Q: The target is a HicA family addiction module toxin from Pirellulaceae, and the binder is an antibody Fv.

Target sequence: MGNQPQLPAREVIRKLKTFGFEKDRQKGSHVVMRNDSTGRSVTIPDHGNKPIRKGTLNSILRQSGVDPDAFWNA

Starting design: VH: QVQLQQSGGGLVQPGGSMKIFCAASGFFKNFIELDWVRQSPEKGLEWVAEIFLIADGVETYYAESVKGRFTITRDDSKSRMSLQMNSLRAEDTGIYYCSGKVFGKDYWGQGTTVTVSS VL: DIQLTQTPLSLPVSLGDQASISCRSSQSLLDDSGNTYLHWYLQKPGQSPKLLIYKMSKRASGVPDRFSGSGSGTDFTLKISSVEAEDLGVYFCSQDAKLQTFGGGTKLEIK

This is the structural model for those sequences.
């Protein structure tokens, strides 16, 4: 893994919206997003300005089915 | 096609234990939220427990009436969710449904009867 | 816990009638994003519940347009514009703005 900026939840959510994900609901600190076109769902921990851990972001990207390079450049 | 198939259930004495299961073929890993909901003539439909998939594991939630007695788990390798029910009481009697959502559709199992009686 | 109160408990109808079922919540079900977490289910005899309306007014997949939902943050209505035989059964409202709860049900039945 190379150097990647750490992203807060709001930035991960913003990027995922460009790929067709929309917020479905919030449960506690977790935002559920769904992409109706692909049928995929992801869960994003939202702790305000606290960045999402790299391992957690990798899991989110796997759940989303979004290409990591495309995600990063969005 | 996705179907939720339930198994387990039956008669158990008060204070006893039972485990019930909910299995799916295909798409099981797409269920972010999986729930148990029970139904009885006295209480109608009553949410029991939820297992909620997060990026790094699961979170579980329980109705106050079952906290400390019931445990919900999921095993994605077996495409199966379970509910372990301990210290069962007469008021736990009912039809137990599993449910979840995939692709904008709501999926429910066929129901499993649990009867807690002497 | 959020309490949901349904009225009426029983709604006798003739086929072709309009039907209206009310659900009232003890707390607002509206979030900051404009989503309202009130849902409607139909349970036919011997069957599992089936989702009809989600987030107050959105029809679930395959649900006919004779079903509609409306409301505010605490007062909600399910309407059936022309009741058909397949619509008979028990209707439940449900919320998951907090830990999920259900209304007590409304039985739609023939006069």
């Amino acid at each position: 893994m190379g150097n990647q900026p750490q992203l807060p939840a709001r930035e991960v959510i913003r990027k995922l919206k460009t790929f067709g994900f929309e917020k479905d609901r919030q449960k506690g600190s977790h935002v559920v997003m769904r992409n109706d076109s692909t049928g995929r769902s992801v869960t994003i921990p939202d702790h305000g300005n606290k960045p999402i851990r790299k391992g957690t972001l990798n899991s989110i990207l796997r759940q989303s089915g979004v290409d990591p390079d495309a995600f990063w450049n969005a | 096609q996705v179907q939720l198939q339930q198994s387990g259930g039956g008669l158990v004495q008060p204070g006893g234990s039972m485990k019930i299961f909910c299995a799916a073929s295909g798409f099981f890993k797409n269920f972010i939220e999986l729930d148990w909901v029970r139904q009885s003539p006295e209480k109608g439909l009553e949410w029991v427990a939820e297992i909620f998939l997060i990026a790094d594991g699961v979170e579980t939630y329980y109705a106050e009436s079952v906290k400390g007695r019931f445990t919900i788990t999921r095993d994605d390798s077996k495409s199966r969710m379970s509910l372990q029910m301990n210290s069962l009481r007469a008021e736990d009697t009912g039809i137990y449904y599993c449910s979840g959502k995939v692709f904008g559709k709501d999926y429910w199992g066929q129901g499993t009867t649990v009867t807690v009686s002497s | 816990d959020i309490q949901l109160t349904q009225t009426p408990l029983s709604l006798p109808v003739s086929l072709g009638d309009q039907a209206s079922i009310s659900c009232r919540s003890s707390q607002s079900l509206l979030d900051d994003s404009g989503n309202t977490y009130l849902h409607w289910y139909l349970q036919k005899p011997g069957q599992s519940p089936k989702l009809l309306i989600y987030k107050m007014s959105k029809r679930a997949s395959g649900v006919p347009d004779r079903f509609s939902g409306s409301g505010s943050g605490t007062d909600f209505t399910l309407k059936i514009s022309s009741v058909e035989a397949e619509d008979l059964g028990v209707y439940f409202c449900s919320q998951d703005a907090k830990l999920q709860t259900f209304g007590g049900g409304t039985k739609l039945e023939i006069k």

How does the antibody sit?

A: Every structure and binding outcome here is computed, not measured. Numbering runs sequentially along each chain.

The Fv covers a set of target strands rich in basic residues. Heavy Glu33 and light Asp96 form salt bridges with target Arg25, heavy Glu50 with target Lys27, and light Lys55 with target Asp24. CDR-H2 lies over target His30 and Thr43 and reaches the helix at Thr56. Each step mutates the template, the best design so far, and is compared with it.

Q: Is heavy Phe52Leu likely to gain or lose affinity?

A: Likely neither; predicted affinity holds, and the template stays. In CDR-H2, the ring rests against target Lys27, His30, Val32 and Thr43. Leucine keeps all but Val32, which heavy Glu33 now touches. A smaller hydrophobic side chain seems sufficient.

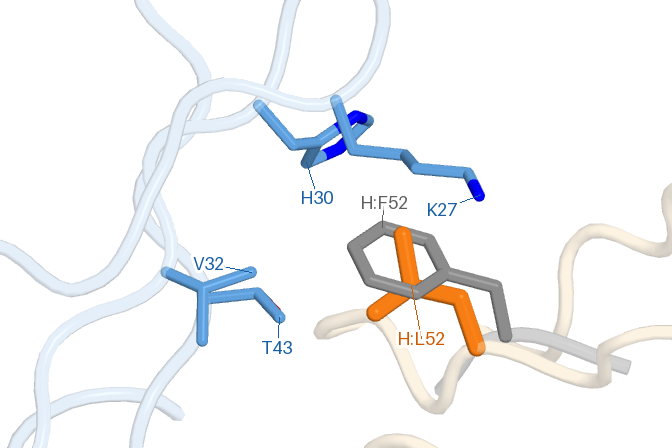
Heavy Phe52Leu beside target Lys27, His30, Val32 and Thr43, with the old side chain gray, the new one orange and target residues blue. Only one of the repeated predictions is pictured each time, with dashes for its possible hydrogen bonds; only those that persist from model to model count as bonds in the text.

Q: Would heavy Glu50Ile make binding worse or better?

A: Worse, by prediction. Isoleucine at this CDR-H2 position still touches target Lys27 but cannot form glutamate's salt bridge, and heavy Tyr61 loses contact with that lysine. Nonpolar contact appears a poor substitute for charge pairing here.

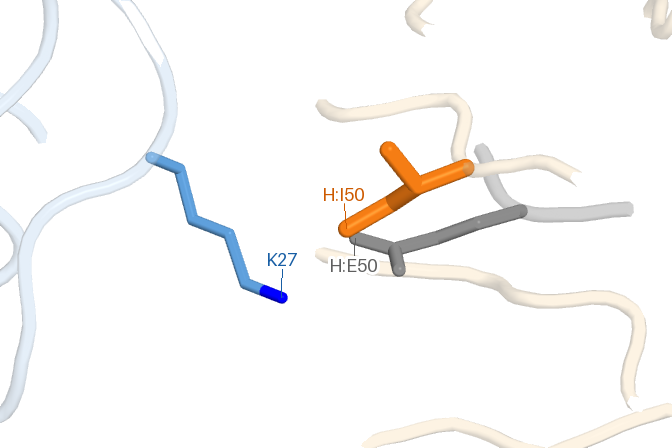
Heavy Glu50Ile beside target Lys27.

Q: With light Asp96Glu, does the binder become less sticky?

A: Yes, it is modelled as less sticky. This CDR-L3 aspartate holds target Arg25 through a salt bridge, packing and a backbone hydrogen bond. Glutamate makes no stable target contact despite having the same charge, which suggests that length matters.

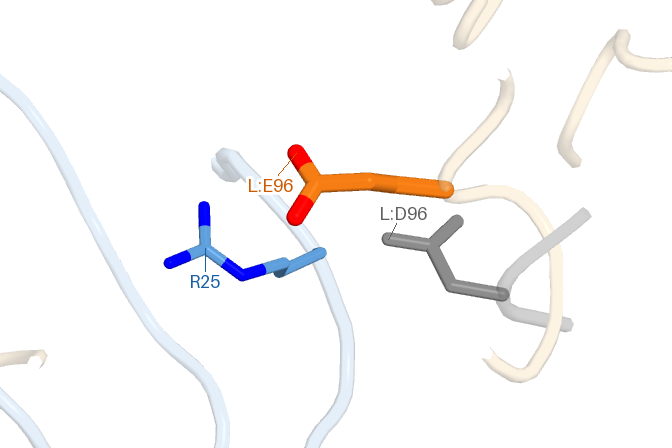
Light Asp96Glu beside target Arg25.

Q: Would I regret ordering heavy Glu50Asp?

A: Not really; predicted binding is about the same, so the template stays. Aspartate preserves the salt bridge to target Lys27, and heavy Glu33 joins in, though light Asp96 loses its backbone hydrogen bond. Heavy position 50 seems to need the charge more than a particular length.

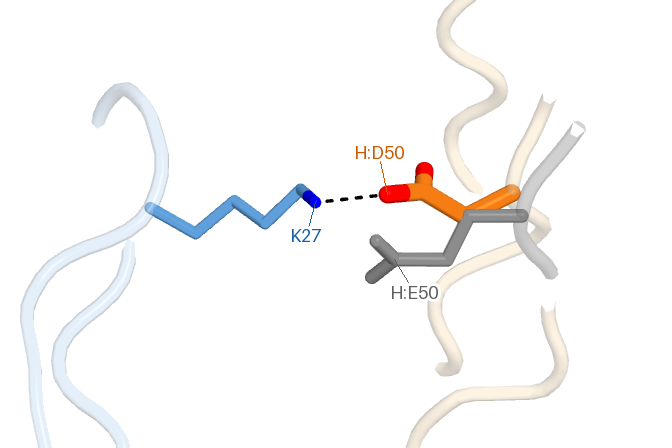
Heavy Glu50Asp beside target Lys27.

Q: What does light Asp96Lys do to target engagement?

A: Probably weakens it. Lysine still lies against target Arg25, but puts a positive charge where the salt bridge was. Heavy Glu50 picks up a bridge to that arginine, apparently without making up the loss.

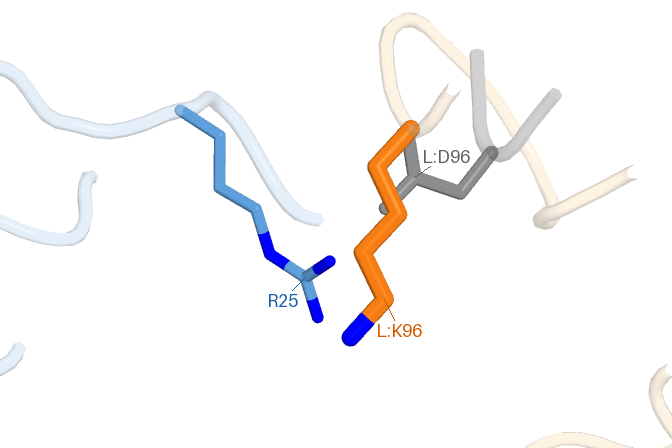
Light Asp96Lys beside target Arg25.

Q: Heavy Phe52Asn + Ala55Val + Asp56Phe: keep or toss?

A: Toss; predicted binding is far worse. No reliable docking emerges, so the new contacts are unknown. These CDR-H2 mutations make the hydrophobic position 52 polar, enlarge an alanine that skims the target helix, and remove the side chain that hydrogen-bonds to target Thr56. None can be blamed individually.

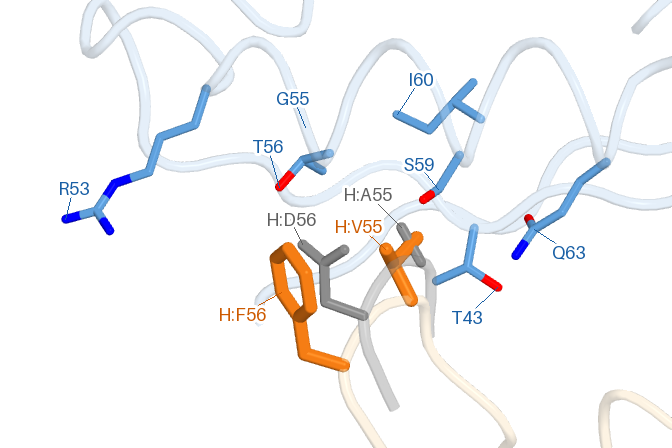
Heavy Ala55Val + Asp56Phe near target Thr43, Thr56, Ser59, Ile60 and Gln63.

Q: Is light Asp96Ala likely to gain or lose affinity?

A: Likely to lose it. Alanine gives up the hold on target Arg25 and makes no lasting contact in return. With the glutamate and lysine results, this suggests the site favors a side chain that is both short and acidic.

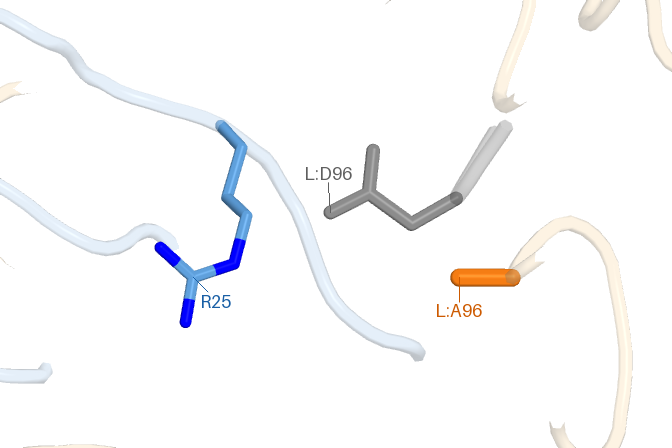
Light Asp96Ala beside target Arg25.

Q: Would heavy Leu53Gln + heavy Asp56Gly + light Asp96Ser be worse or better?

A: Worse, as computed. In CDR-H2, glutamine keeps leucine's backbone hydrogen bond to target Thr43, but glycine lets go of target Thr56. The serine likewise releases target Arg25. Either loss could contribute.

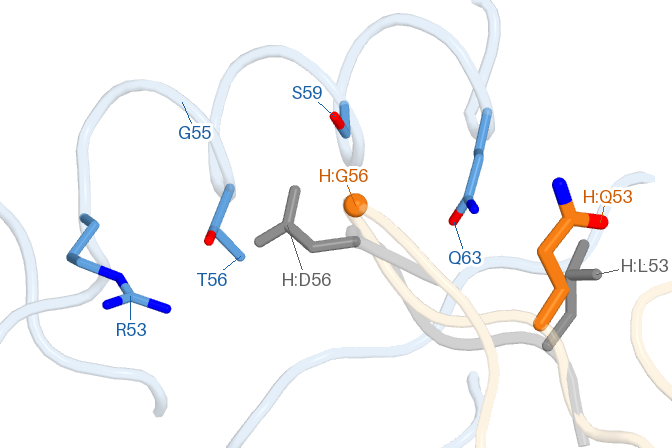
Heavy Asp56Gly + Leu53Gln near target Arg53, Thr56, Ser59 and Gln63.

Q: Does heavy Asp56Thr + Glu59Val + Lys101Gln make the binder less sticky?

A: Yes, far less in the prediction, which finds no dependable binding arrangement. In the template, heavy Asp56 and Glu59 of CDR-H2 hydrogen-bond to target Thr56 and His30, while heavy Lys101 of CDR-H3 only grazes target Arg34. Disturbing those bonds together may be costly, but the cause is unresolved.

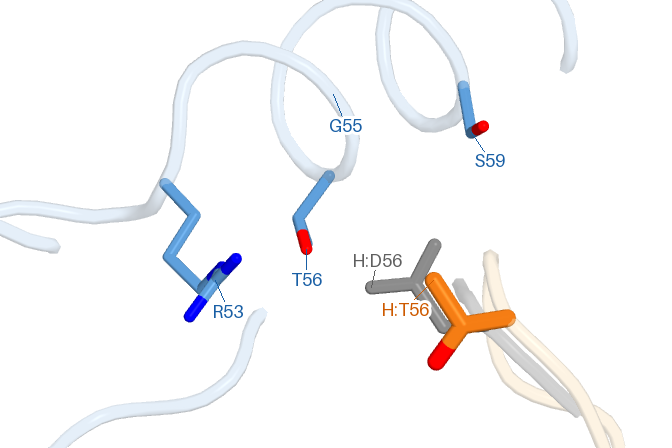
Heavy Asp56Thr near target Arg53, Gly55, Thr56 and Ser59.

Q: Would I regret ordering light Asn35Ile?

A: No, it improves predicted binding and becomes the template. The CDR-L1 asparagine hardly reaches target Lys23 and Asp24, whereas isoleucine settles against Lys23. Lysine's long hydrocarbon stem plausibly suits a nonpolar neighbor. Light Tyr37 also gains a hydrogen bond to the backbone of target Gln26.

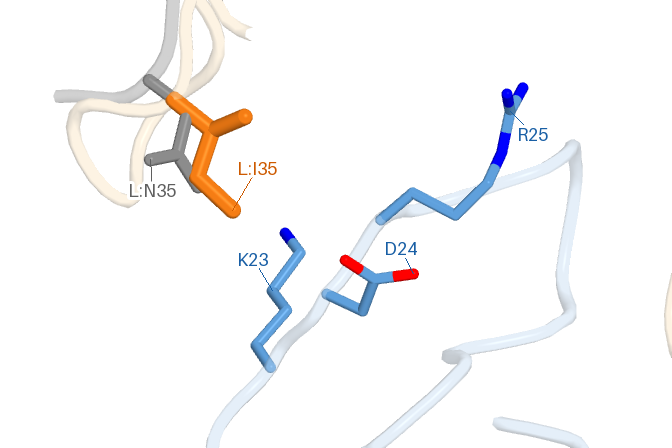
Light Asn35Ile beside target Lys23, Asp24 and Arg25.

Q: What follows for engagement from heavy Leu53His + Ile54Asn + Phe103Asp?

A: Probably weaker engagement. Histidine loses the backbone hydrogen bond to target Thr43, although heavy Ala55 makes one instead. Asparagine keeps isoleucine's contacts with target His30 and Thr43, and position 103 in CDR-H3 stays at the fringe of target Arg34. Heavy Ile32 and Phe52 both leave target Val32, so poorer hydrophobic packing may contribute.

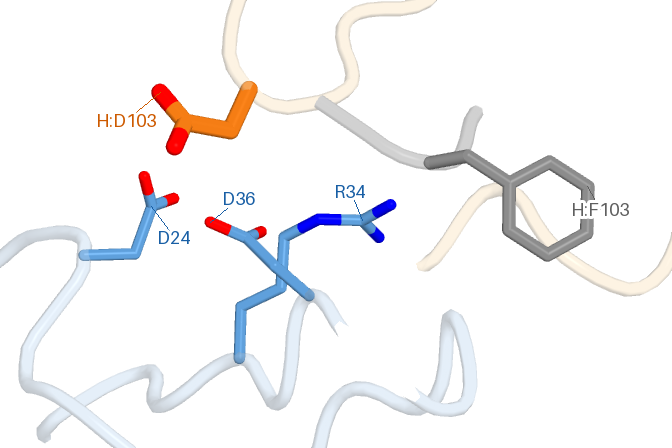
Heavy Phe103Asp near target Asp24, Arg34 and Asp36, with the old binder laid onto the new pose.

Q: Heavy Glu33Tyr + heavy Ala55Gln + light Asp96Thr: keep or toss?

A: Toss; modelled binding worsens sharply and the antibody shifts on the target. The CDR-H1 tyrosine touches target Asp24, Arg25 and Val32, hydrogen-bonding to Asp24, and glutamine bonds to target Ser59. Threonine still touches target Arg25, but the original salt bridges to it are gone. Other heavy-chain acids take over, apparently without compensating, and heavy Asp56 leaves target Thr56.

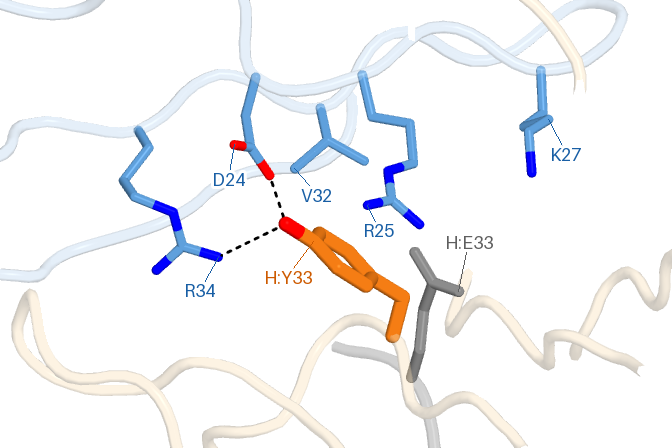
Heavy Glu33Tyr beside target Asp24, Arg25, Lys27, Val32 and Arg34.

Q: Is heavy Leu53Glu likely to gain or lose affinity?

A: Likely to lose it. The backbone hydrogen bond to target Thr43 disappears, and glutamate only brushes Thr43 and Gln63. Any side chain could in principle allow that bond, so the mutation may act by changing how the loop sits in this template.

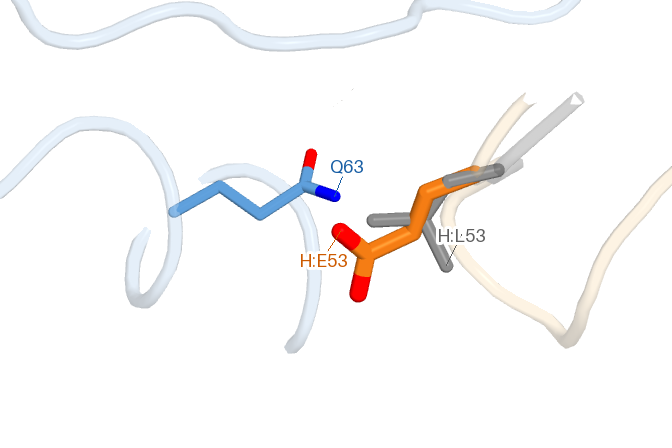
Heavy Leu53Glu near target Gln63.

Q: Would heavy Phe103Val + light Asp31Ile + light Asp96Gln be worse or better?

A: Much worse, by prediction. Valine gains contact with target Arg34 and Asp36. However, the CDR-L1 isoleucine drops the template's salt bridge to target Lys23, and light Ile35 leaves that lysine too. Glutamine touches target Arg25 without pairing with its charge. These losses plausibly outweigh the new packing.

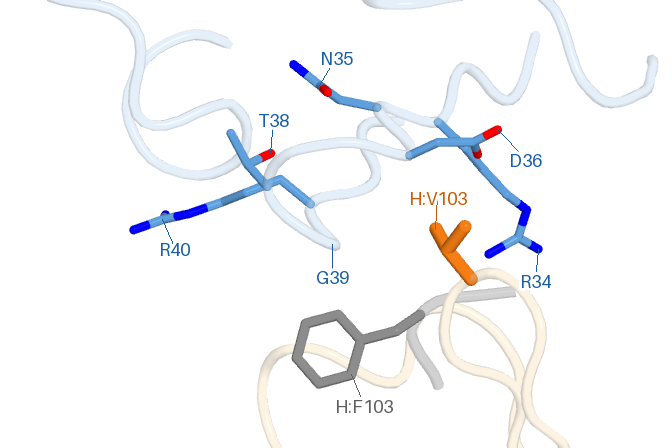
Heavy Phe103Val near target Arg34, Asp36, Thr38 and Gly39.

Q: With heavy Phe103Asp + light Lys55Tyr + light Asp96Trp, is the binder less sticky?

A: Yes, it is computed to be far less sticky. The new aspartate remains marginal to target Arg34. In CDR-L2, tyrosine hydrogen-bonds to target Asp24 but lacks lysine's salt bridge, and tryptophan loses target Arg25. CDR-H2 contacts with target His30 and Thr43 also rearrange or vanish. Lost charge pairing is a likely contributor.

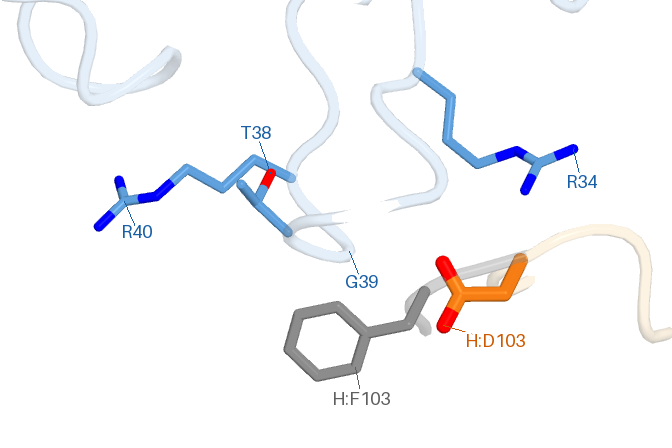
Heavy Phe103Asp near target Arg34, Thr38, Gly39 and Arg40.

Q: Would I regret ordering light Tyr37Glu?

A: Probably; predicted binding gets worse. This CDR-L1 tyrosine lies against target Arg25 and bonds to the backbone of Gln26. Glutamate scarcely reaches target Asp24 or Arg25, and light Asp31 loses its bridge to target Lys23. An acid near an arginine seems no replacement for a well-placed ring.

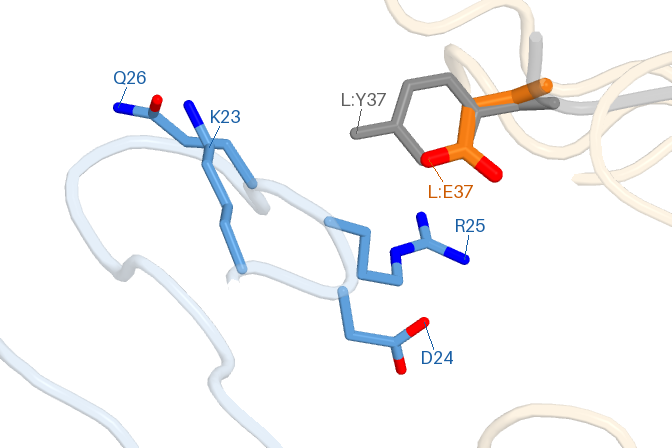
Light Tyr37Glu beside target Lys23, Asp24, Arg25 and Gln26.

Q: What does heavy Glu33Asp + Phe52Leu + Leu53Glu do to engagement?

A: Probably strengthens it, and this becomes the template. Aspartate keeps the salt bridge to target Arg25 and adds one to Arg34. Leucine retains target Lys27 and Thr43 while releasing His30 and Val32, and glutamate now preserves the backbone bond to Thr43. In CDR-H1, heavy Asn30 bonds to the backbone of target Gly39, and heavy Ile32 trades target Val32 for Val42 and Thr43.

Separately, Phe52Leu is predicted to be neutral on the starting design and Leu53Glu unfavorable on the later template. Glu33Asp is never tested alone, so the credit belongs to the combination.

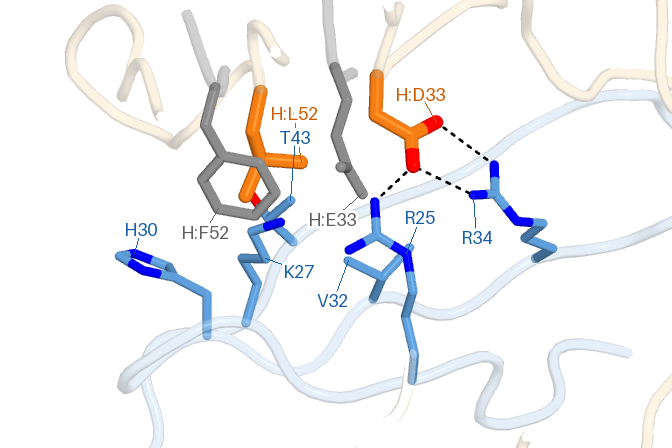
Heavy Phe52Leu + Glu33Asp beside target Arg25, Lys27, His30, Val32, Arg34 and Thr43.

Q: Which design is best overall?

A: The one carrying light Asn35Ile and heavy Glu33Asp + Phe52Leu + Leu53Glu. It has a confidently modelled interface and is predicted to bind far better than the start.

Final design: VH: QVQLQQSGGGLVQPGGSMKIFCAASGFFKNFIDLDWVRQSPEKGLEWVAEILEIADGVETYYAESVKGRFTITRDDSKSRMSLQMNSLRAEDTGIYYCSGKVFGKDYWGQGTTVTVSS VL: DIQLTQTPLSLPVSLGDQASISCRSSQSLLDDSGITYLHWYLQKPGQSPKLLIYKMSKRASGVPDRFSGSGSGTDFTLKISSVEAEDLGVYFCSQDAKLQTFGGGTKLEIK

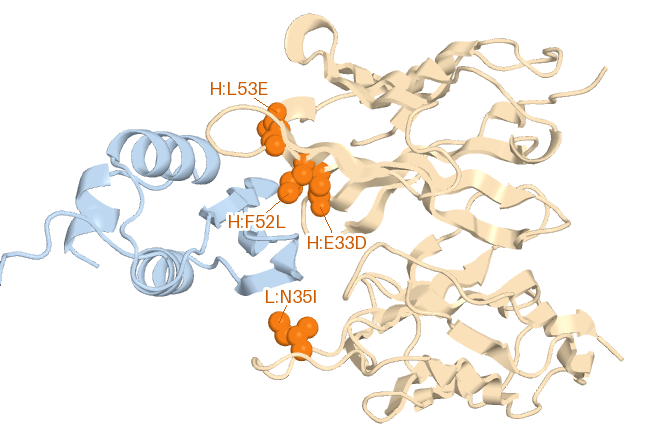
The whole final complex, with the target pale blue, the binder pale orange and side chains that differ from the start as orange spheres.

Q: What does this target want from a binder?

A: The predictions favor well-placed acids facing its basic strands. In the final design, heavy Asp33 pairs with target Arg25 and Arg34, heavy Glu50 with Arg25 and Lys27, and light Asp31 with Lys23. Light Lys55 and heavy Lys101 complement target Asp24. Aspartate is also favored at light 96: every variant replacing it fares worse, although it shows no steady contact in the final model.

Around these charges, the predictions favor isoleucine at light 35 against target Lys23, tyrosine at light 37 against Arg25, and phenylalanine or leucine at heavy 52 against Lys27 and Thr43. Heavy Ile32 covers target Ser41 to Thr43, and heavy 53 needs to present its backbone to Thr43, with the suitable side chain apparently depending on its neighbors.

They disfavor stripping the charge from heavy 50, lengthening or reversing the acid at light 96, swapping the ring at light 37 for an acid, and combinations that disturb several polar anchors at once.